Nanobody edits against a halobacterial DUF4440 protein

A glutamate projects from a helix of the target, a DUF4440 domain-containing protein from Halobacteria, into the path of the starting nanobody. Arginines lie along the same helix, and more acidic side chains line the strands nearby. All structures here are models, and every effect on binding is a computed estimate that no experiment has checked.

Target: MPSHATCRREIESLHAFFVDWYTGQATANAYDRVERALGADFEMVTPDGERREYAAVVDAIRNRYADREPGTFDIEIRNVETRYANDDCRLLRYEEWQETPDGTTGRVSTVLFEEDPDAPGDVVWRDLHETWLDGPDSDQA

Starting nanobody: QVQLVESGGGLVQAGGSLRLSCAASGFPVSLTRTYWYRQAPGKEREWVAAISRRGGYTEYADSVKGRFTISRDNAKNTVYLQMNSLKPEDTAVYYCYVIKSAEYWGQGTQVTVSA

The predicted pose of the binder on its target:
Amino acid sequence: MPSHATCRREIESLHAFFVDWYTGQATANAYDRVERALGADFEMVTPDGERREYAAVVDAIRNRYADREPGTFDIEIRNVETRYANDDCRLLRYEEWQETPDGTTGRVSTVLFEEDPDAPGDVVWRDLHETWLDGPDSDQA
Amino acid sequence: QVQLVESGGGLVQAGGSLRLSCAASGFPVSLTRTYWYRQAPGKEREWVAAISRRGGYTEYADSVKGRFTISRDNAKNTVYLQMNSLKPEDTAVYYCYVIKSAEYWGQGTQVTVSA
């Protein structure tokens, strides 16, 4: 059974990688982190309702290397909760909040993980569904 | 190179308080989110608290909500965990954790809460 803690760390870790990747702070050979994280049968629905399979997702992320300036883009994961689990998989819901020069956007995501000891986080992303959240939320101290 | 050093652990009676510190070197903590995790004997490491890179958002596990407060002092490159109303169930090694290019863990600080 993939634990809540393992799945939470994978969500956090992969999104930290996306920040480094999109801002050019990762090495180009680090991209296999994404390829190894996604299950071979991975599919997602984007917050705009578009279905994407494994190859399209990998290519879209690869093509965004360093497409943002450092310090102008960040991703924060919030409110990670388990919705269902069995011996083989865990379904979680979480929020992803992105900061850009144009403001802050949020999405709520539902993810299905399966255990895979060969994956970077010991789980693979099997399925992901994202929905836009309204309104900004900013990281102000 | 990135290092995280936790301090402030110790033995305390139930109902007492401790303040943990996570001193970072090799990078500014203001560049990333910082997390506290803990691991009790025989259990997996579990998430306790998170703080955003500028401190504007904090989040806590249900088991510590209302008792623990995470904070940061970016000028000192340090993150804190104030632990109040401690219970024997809070006994664990507490770890500071960040992700910046890779995952980084401190070596941990022991917190022991006696009945």

Residues are numbered sequentially along each chain, without an antibody numbering scheme. The glutamate is the target's E12, and the binder's Y35, Y37 and I99 all meet it. The binder's R33 and R53 reach toward the target's D74, while its framework rests against R8 and R9. Edits always refer to the binder, and each design is compared with the working design, the best so far, which at first is the starting nanobody.

G56T+Y57F, both in CDR2, ranks lower. Glycine's backbone hydrogen bond to the target's D139 disappears with threonine. Tyrosine lies against the target's E76 and R78, whereas phenylalanine, lacking the hydroxyl, keeps only R78. The binder's R33 also loses its salt bridge to D74. Either edit could be responsible, and neither is kept.

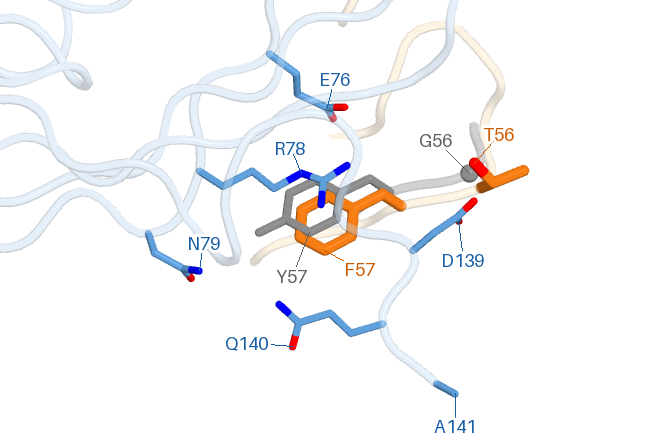
G56T+Y57F near the target's E76, R78 and D139, with old side chains in gray, new ones in orange and target residues in blue. Only one of the repeated predictions is pictured each time, with dashes for its possible hydrogen bonds; a bond that most other predictions lack is treated as absent in the text.

R53K+S101G is predicted to improve binding. In CDR2, arginine forms salt bridges with the target's D74 and E99, and lysine retains the one to D74. In CDR3, serine's backbone hydrogen bond to the target's D20 fades to a glancing contact, and the neighboring K100 lets go of D20 and Q25. These losses do not explain the gain, though they suggest that the D20 end of the site is dispensable. Both edits enter the working design.

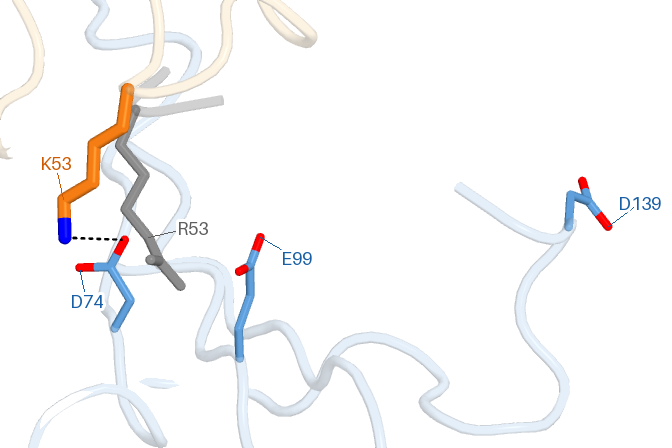
R53K beside the target's D74, E99 and D139.

E59T+I99F ranks far worse, and the model cannot place the nanobody reliably. In the working design, E59 of CDR2 hydrogen-bonds to the backbone of the target's N79, and I99 of CDR3 sits against E12, S13 and A16 on the helix. Threonine may be too short for the first job, or phenylalanine too bulky for the second. Both are dropped.

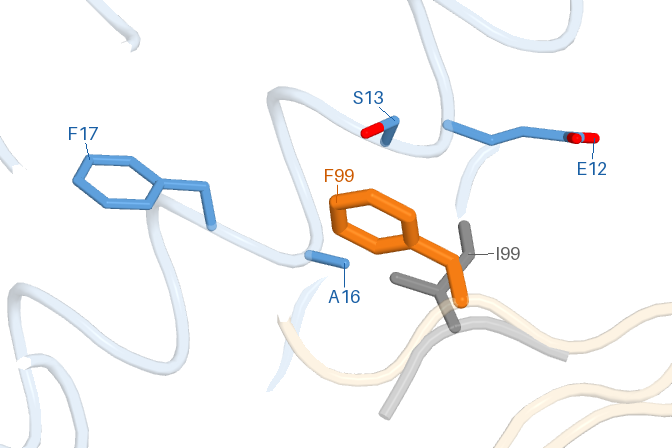
I99F, laid onto the earlier design's pose, with the target's E12, S13, A16 and F17.

Y35R+I99Y gives a large predicted loss, again without a trustworthy pose. Y35 in CDR1 normally leans on the target's E12. Arginine might seem a natural partner for glutamate, but it gives up the ring's flat surface, and the other edit once more puts an aromatic group against the helix. The pair is discarded without showing which matters more.

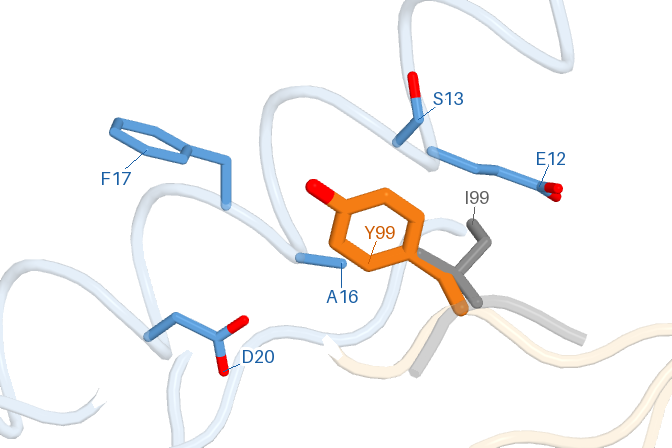
I99Y alongside the target's E12, S13, A16, F17 and D20.

With R33N in CDR1, the design ranks much lower. Arginine forms a salt bridge with the target's D74, hydrogen-bonds to the backbone of I75 and lies along E76. The short, neutral asparagine only grazes I75 and E76. New contacts elsewhere, including a salt bridge from the binder's E59 to the target's R8, do not compensate. This lone edit suggests that the acidic strand needs reach, positive charge or both from position 33, so arginine stays.

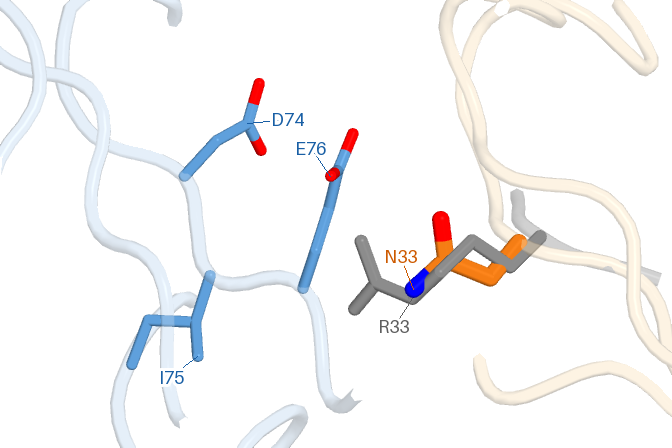
R33N facing the target's D74, I75 and E76.

S52T+E103F is predicted to impair binding severely, and no dependable complex emerges. In the working design, S52 of CDR2 just brushes the target's E76, and E103 of CDR3 has only faint contact with R9 and S13. Such light contacts hardly explain the result. An added methyl group may crowd CDR2, or losing a negative charge near R9 may be costly. Neither edit is retained.

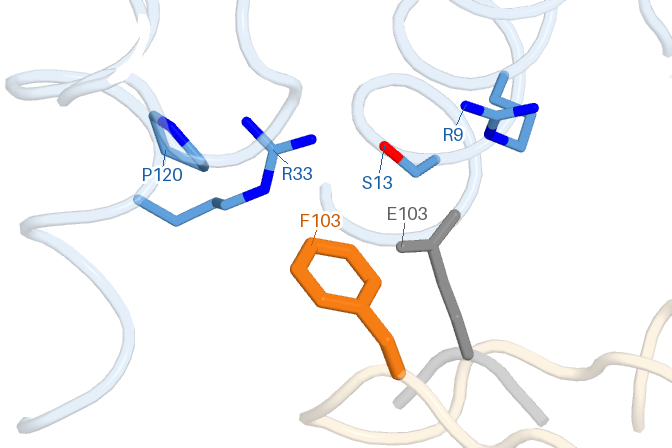
E103F with the target's R9, S13, R33 and P120.

Y57M+E59D also ranks far lower, leaving the nanobody's position uncertain. Methionine replaces the ring that rests on the target's E76 and R78 with a flexible chain. Aspartate keeps glutamate's charge but is a carbon shorter, and may fall short of the N79 backbone. The working design is unchanged.

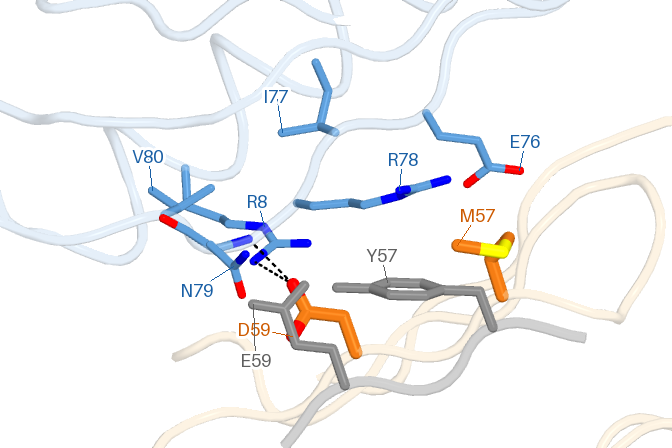
Y57M+E59D near the target's R8 and the stretch from E76 to V80.

Y57R on its own is a predicted loss. The arginine gains salt bridges to the target's E76 and D137 and still touches R78, but it brings its positive charge close to that of R78. Repulsion may outweigh the new pairings. A neutral ring seems better suited to lying across this mixture of charges, and tyrosine remains.

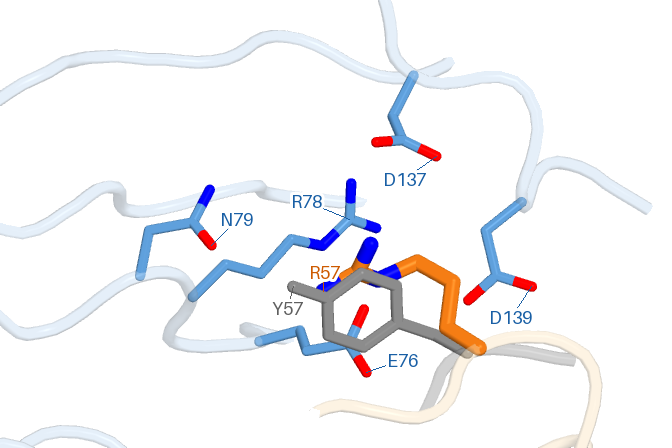
Y57R among the target's E76, R78, N79, D137 and D139.

For Y57D+E59M, the predicted loss is large, and the model finds no convincing way to dock the binder. Aspartate removes the ring and could bring a negative charge near the target's E76. Methionine cannot reproduce glutamate's hydrogen bond to the N79 backbone. Either could contribute, and both are set aside.

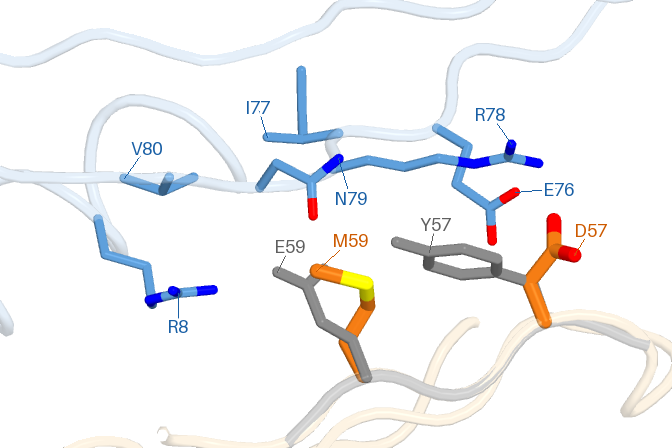
Y57D+E59M, laid onto the earlier design's pose, near the target's R8 and E76 through V80.

R33K ranks higher. Where arginine engages the target's D74 and the I75 backbone, lysine forms salt bridges with E12 and E76 and hydrogen-bonds to the backbone of I77, while still lying along E76. The binder's Y35 also gains a hydrogen bond to E12. Lysine's compact charged tip apparently fits between helix and strand, drawing on an acidic group from each. Even an exchange that preserves charge can change partners, and this one joins the working design.

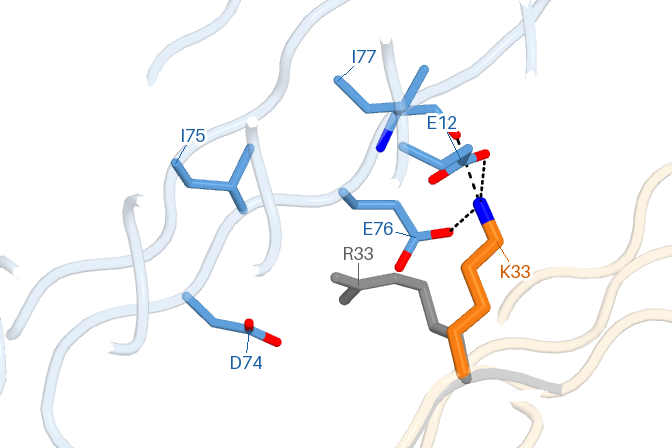
R33K with the target's E12 and D74 through I77.

K33Y+K53Y ranks much worse and yields no reliable pose. The lysine at 33 pairs with the target's E12 and E76, and the one at 53 with D74. Tyrosines can form none of these salt bridges and add bulk, which probably suits this acidic surface poorly. Both lysines stay.

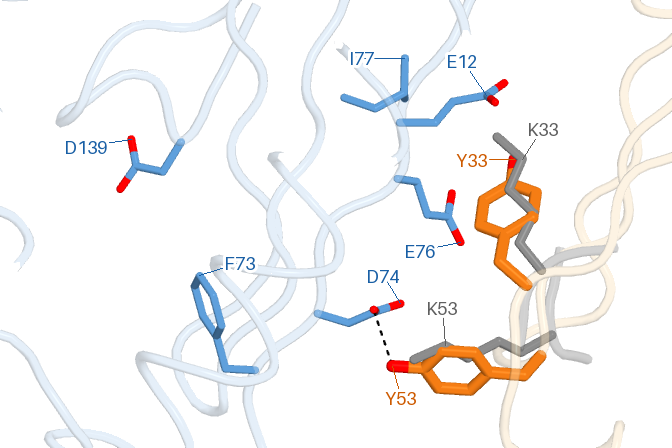
K33Y+K53Y near the target's E12, D74, E76 and I77.

T34N, in CDR1, is a predicted gain. Neither threonine nor asparagine makes lasting contact with the target, so the contacts offer no explanation. The residue sits between the binder's K33 and Y35 and might influence how they are presented, but that is conjecture. The edit is carried forward.

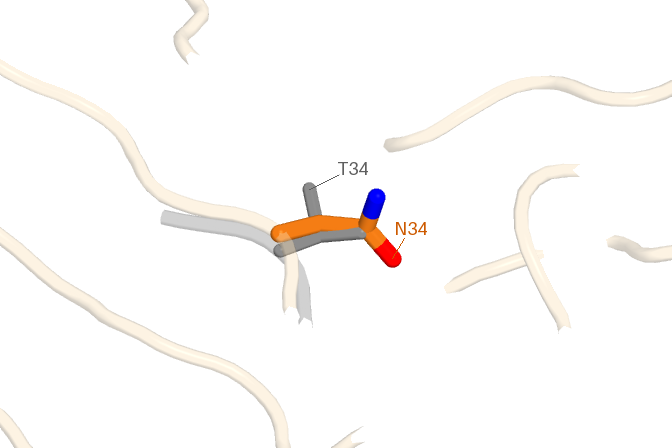
T34N, with no target residue close enough to be drawn.

K33S is predicted to impair binding sharply. Serine holds on to none of lysine's partners on the target, E12, E76 and the I77 backbone, and the binder's Y35 loses its hydrogen bond to E12. The binder's Y37 bonds to E12 instead and its E59 pairs with R8, without rescuing the design. As with asparagine, a short neutral side chain appears inadequate here, and lysine is retained.

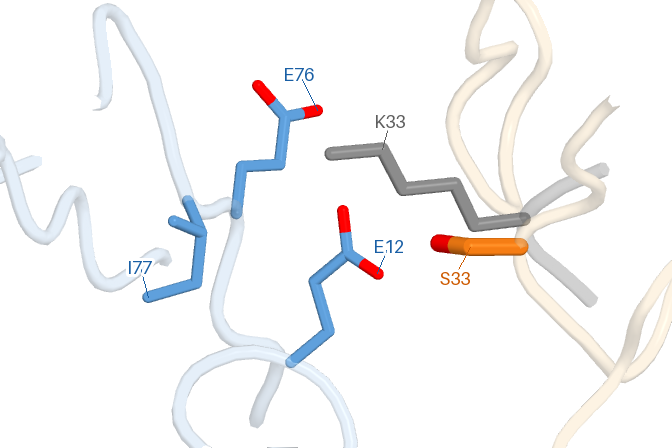
K33S opposite the target's E12, E76 and I77.

R54K+G56D, in CDR2, ranks better. Lysine preserves arginine's salt bridge to the target's E99. Glycine 56 by now has no persistent contact with the target, and aspartate adds none. The contacts leave the gain unexplained, and it cannot be assigned to either edit. Both pass into the working design.

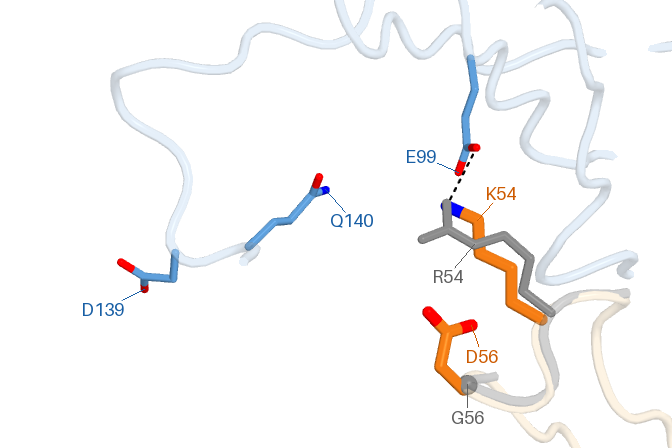
R54K+G56D near the target's E99, D139 and Q140.

Y35M+I99T brings a large predicted loss. Methionine still touches the target's E12 but lacks tyrosine's hydrogen bond to it. The smaller, more polar threonine keeps contact with S13 while losing isoleucine's hold on E12 and A16. Both edits thin the contact around E12, a plausible cause, and a new contact between the binder's Y37 and the target's A5 does not make up for it. The pair is rejected.

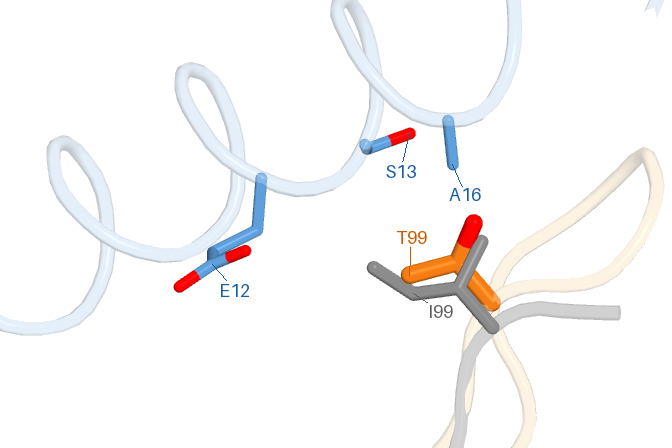
I99T against the target's E12, S13 and A16.

The best design overall carries R33K+T34N+R53K+R54K+G56D+S101G. It ranks far higher than the starting nanobody, and its interface is predicted with confidence.

Final nanobody: QVQLVESGGGLVQAGGSLRLSCAASGFPVSLTKNYWYRQAPGKEREWVAAISKKGDYTEYADSVKGRFTISRDNAKNTVYLQMNSLKPEDTAVYYCYVIKGAEYWGQGTQVTVSA

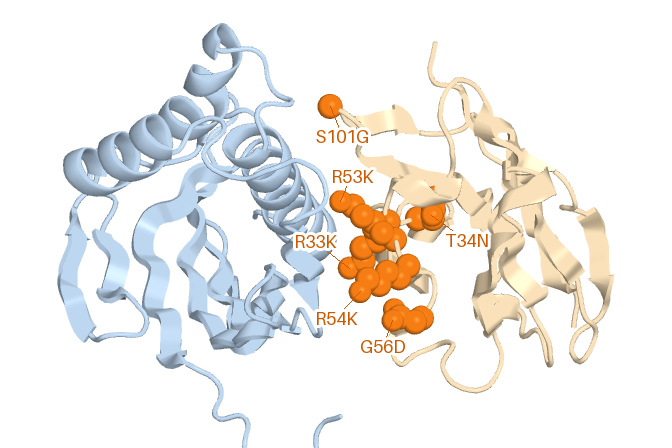
The whole final complex, with the target in pale blue, the binder in pale orange and side chains that differ from the start as orange spheres.

Against this target, the predictions favor long, positively charged side chains facing the acidic residues. The clearest case is lysine at binder position 33, linking the target's E12 and E76. Lysines at 53 and 54 serve D74 and E99, although each arrives with a companion edit. Along the helix, the favored design has tyrosine at 35 to hydrogen-bond with E12 and a medium-sized hydrophobic isoleucine at 99 against E12, S13 and A16. It also keeps tyrosine at 57 over R78 and glutamate at 59 to reach the N79 backbone.

Around the target's R9, the binder's Y37, Y97 and W105 supply aromatic surface and E103 a salt bridge, while W47 meets R8 and E44 bonds to S3. Of these, only E103 is ever edited. Asparagine at 34 is favored without an evident contact.

The predictions argue against short neutral residues at 33 and a positive charge at 57 beside the target's R78. They also discourage replacing Y35, E59 or I99, though that evidence comes entirely from paired edits.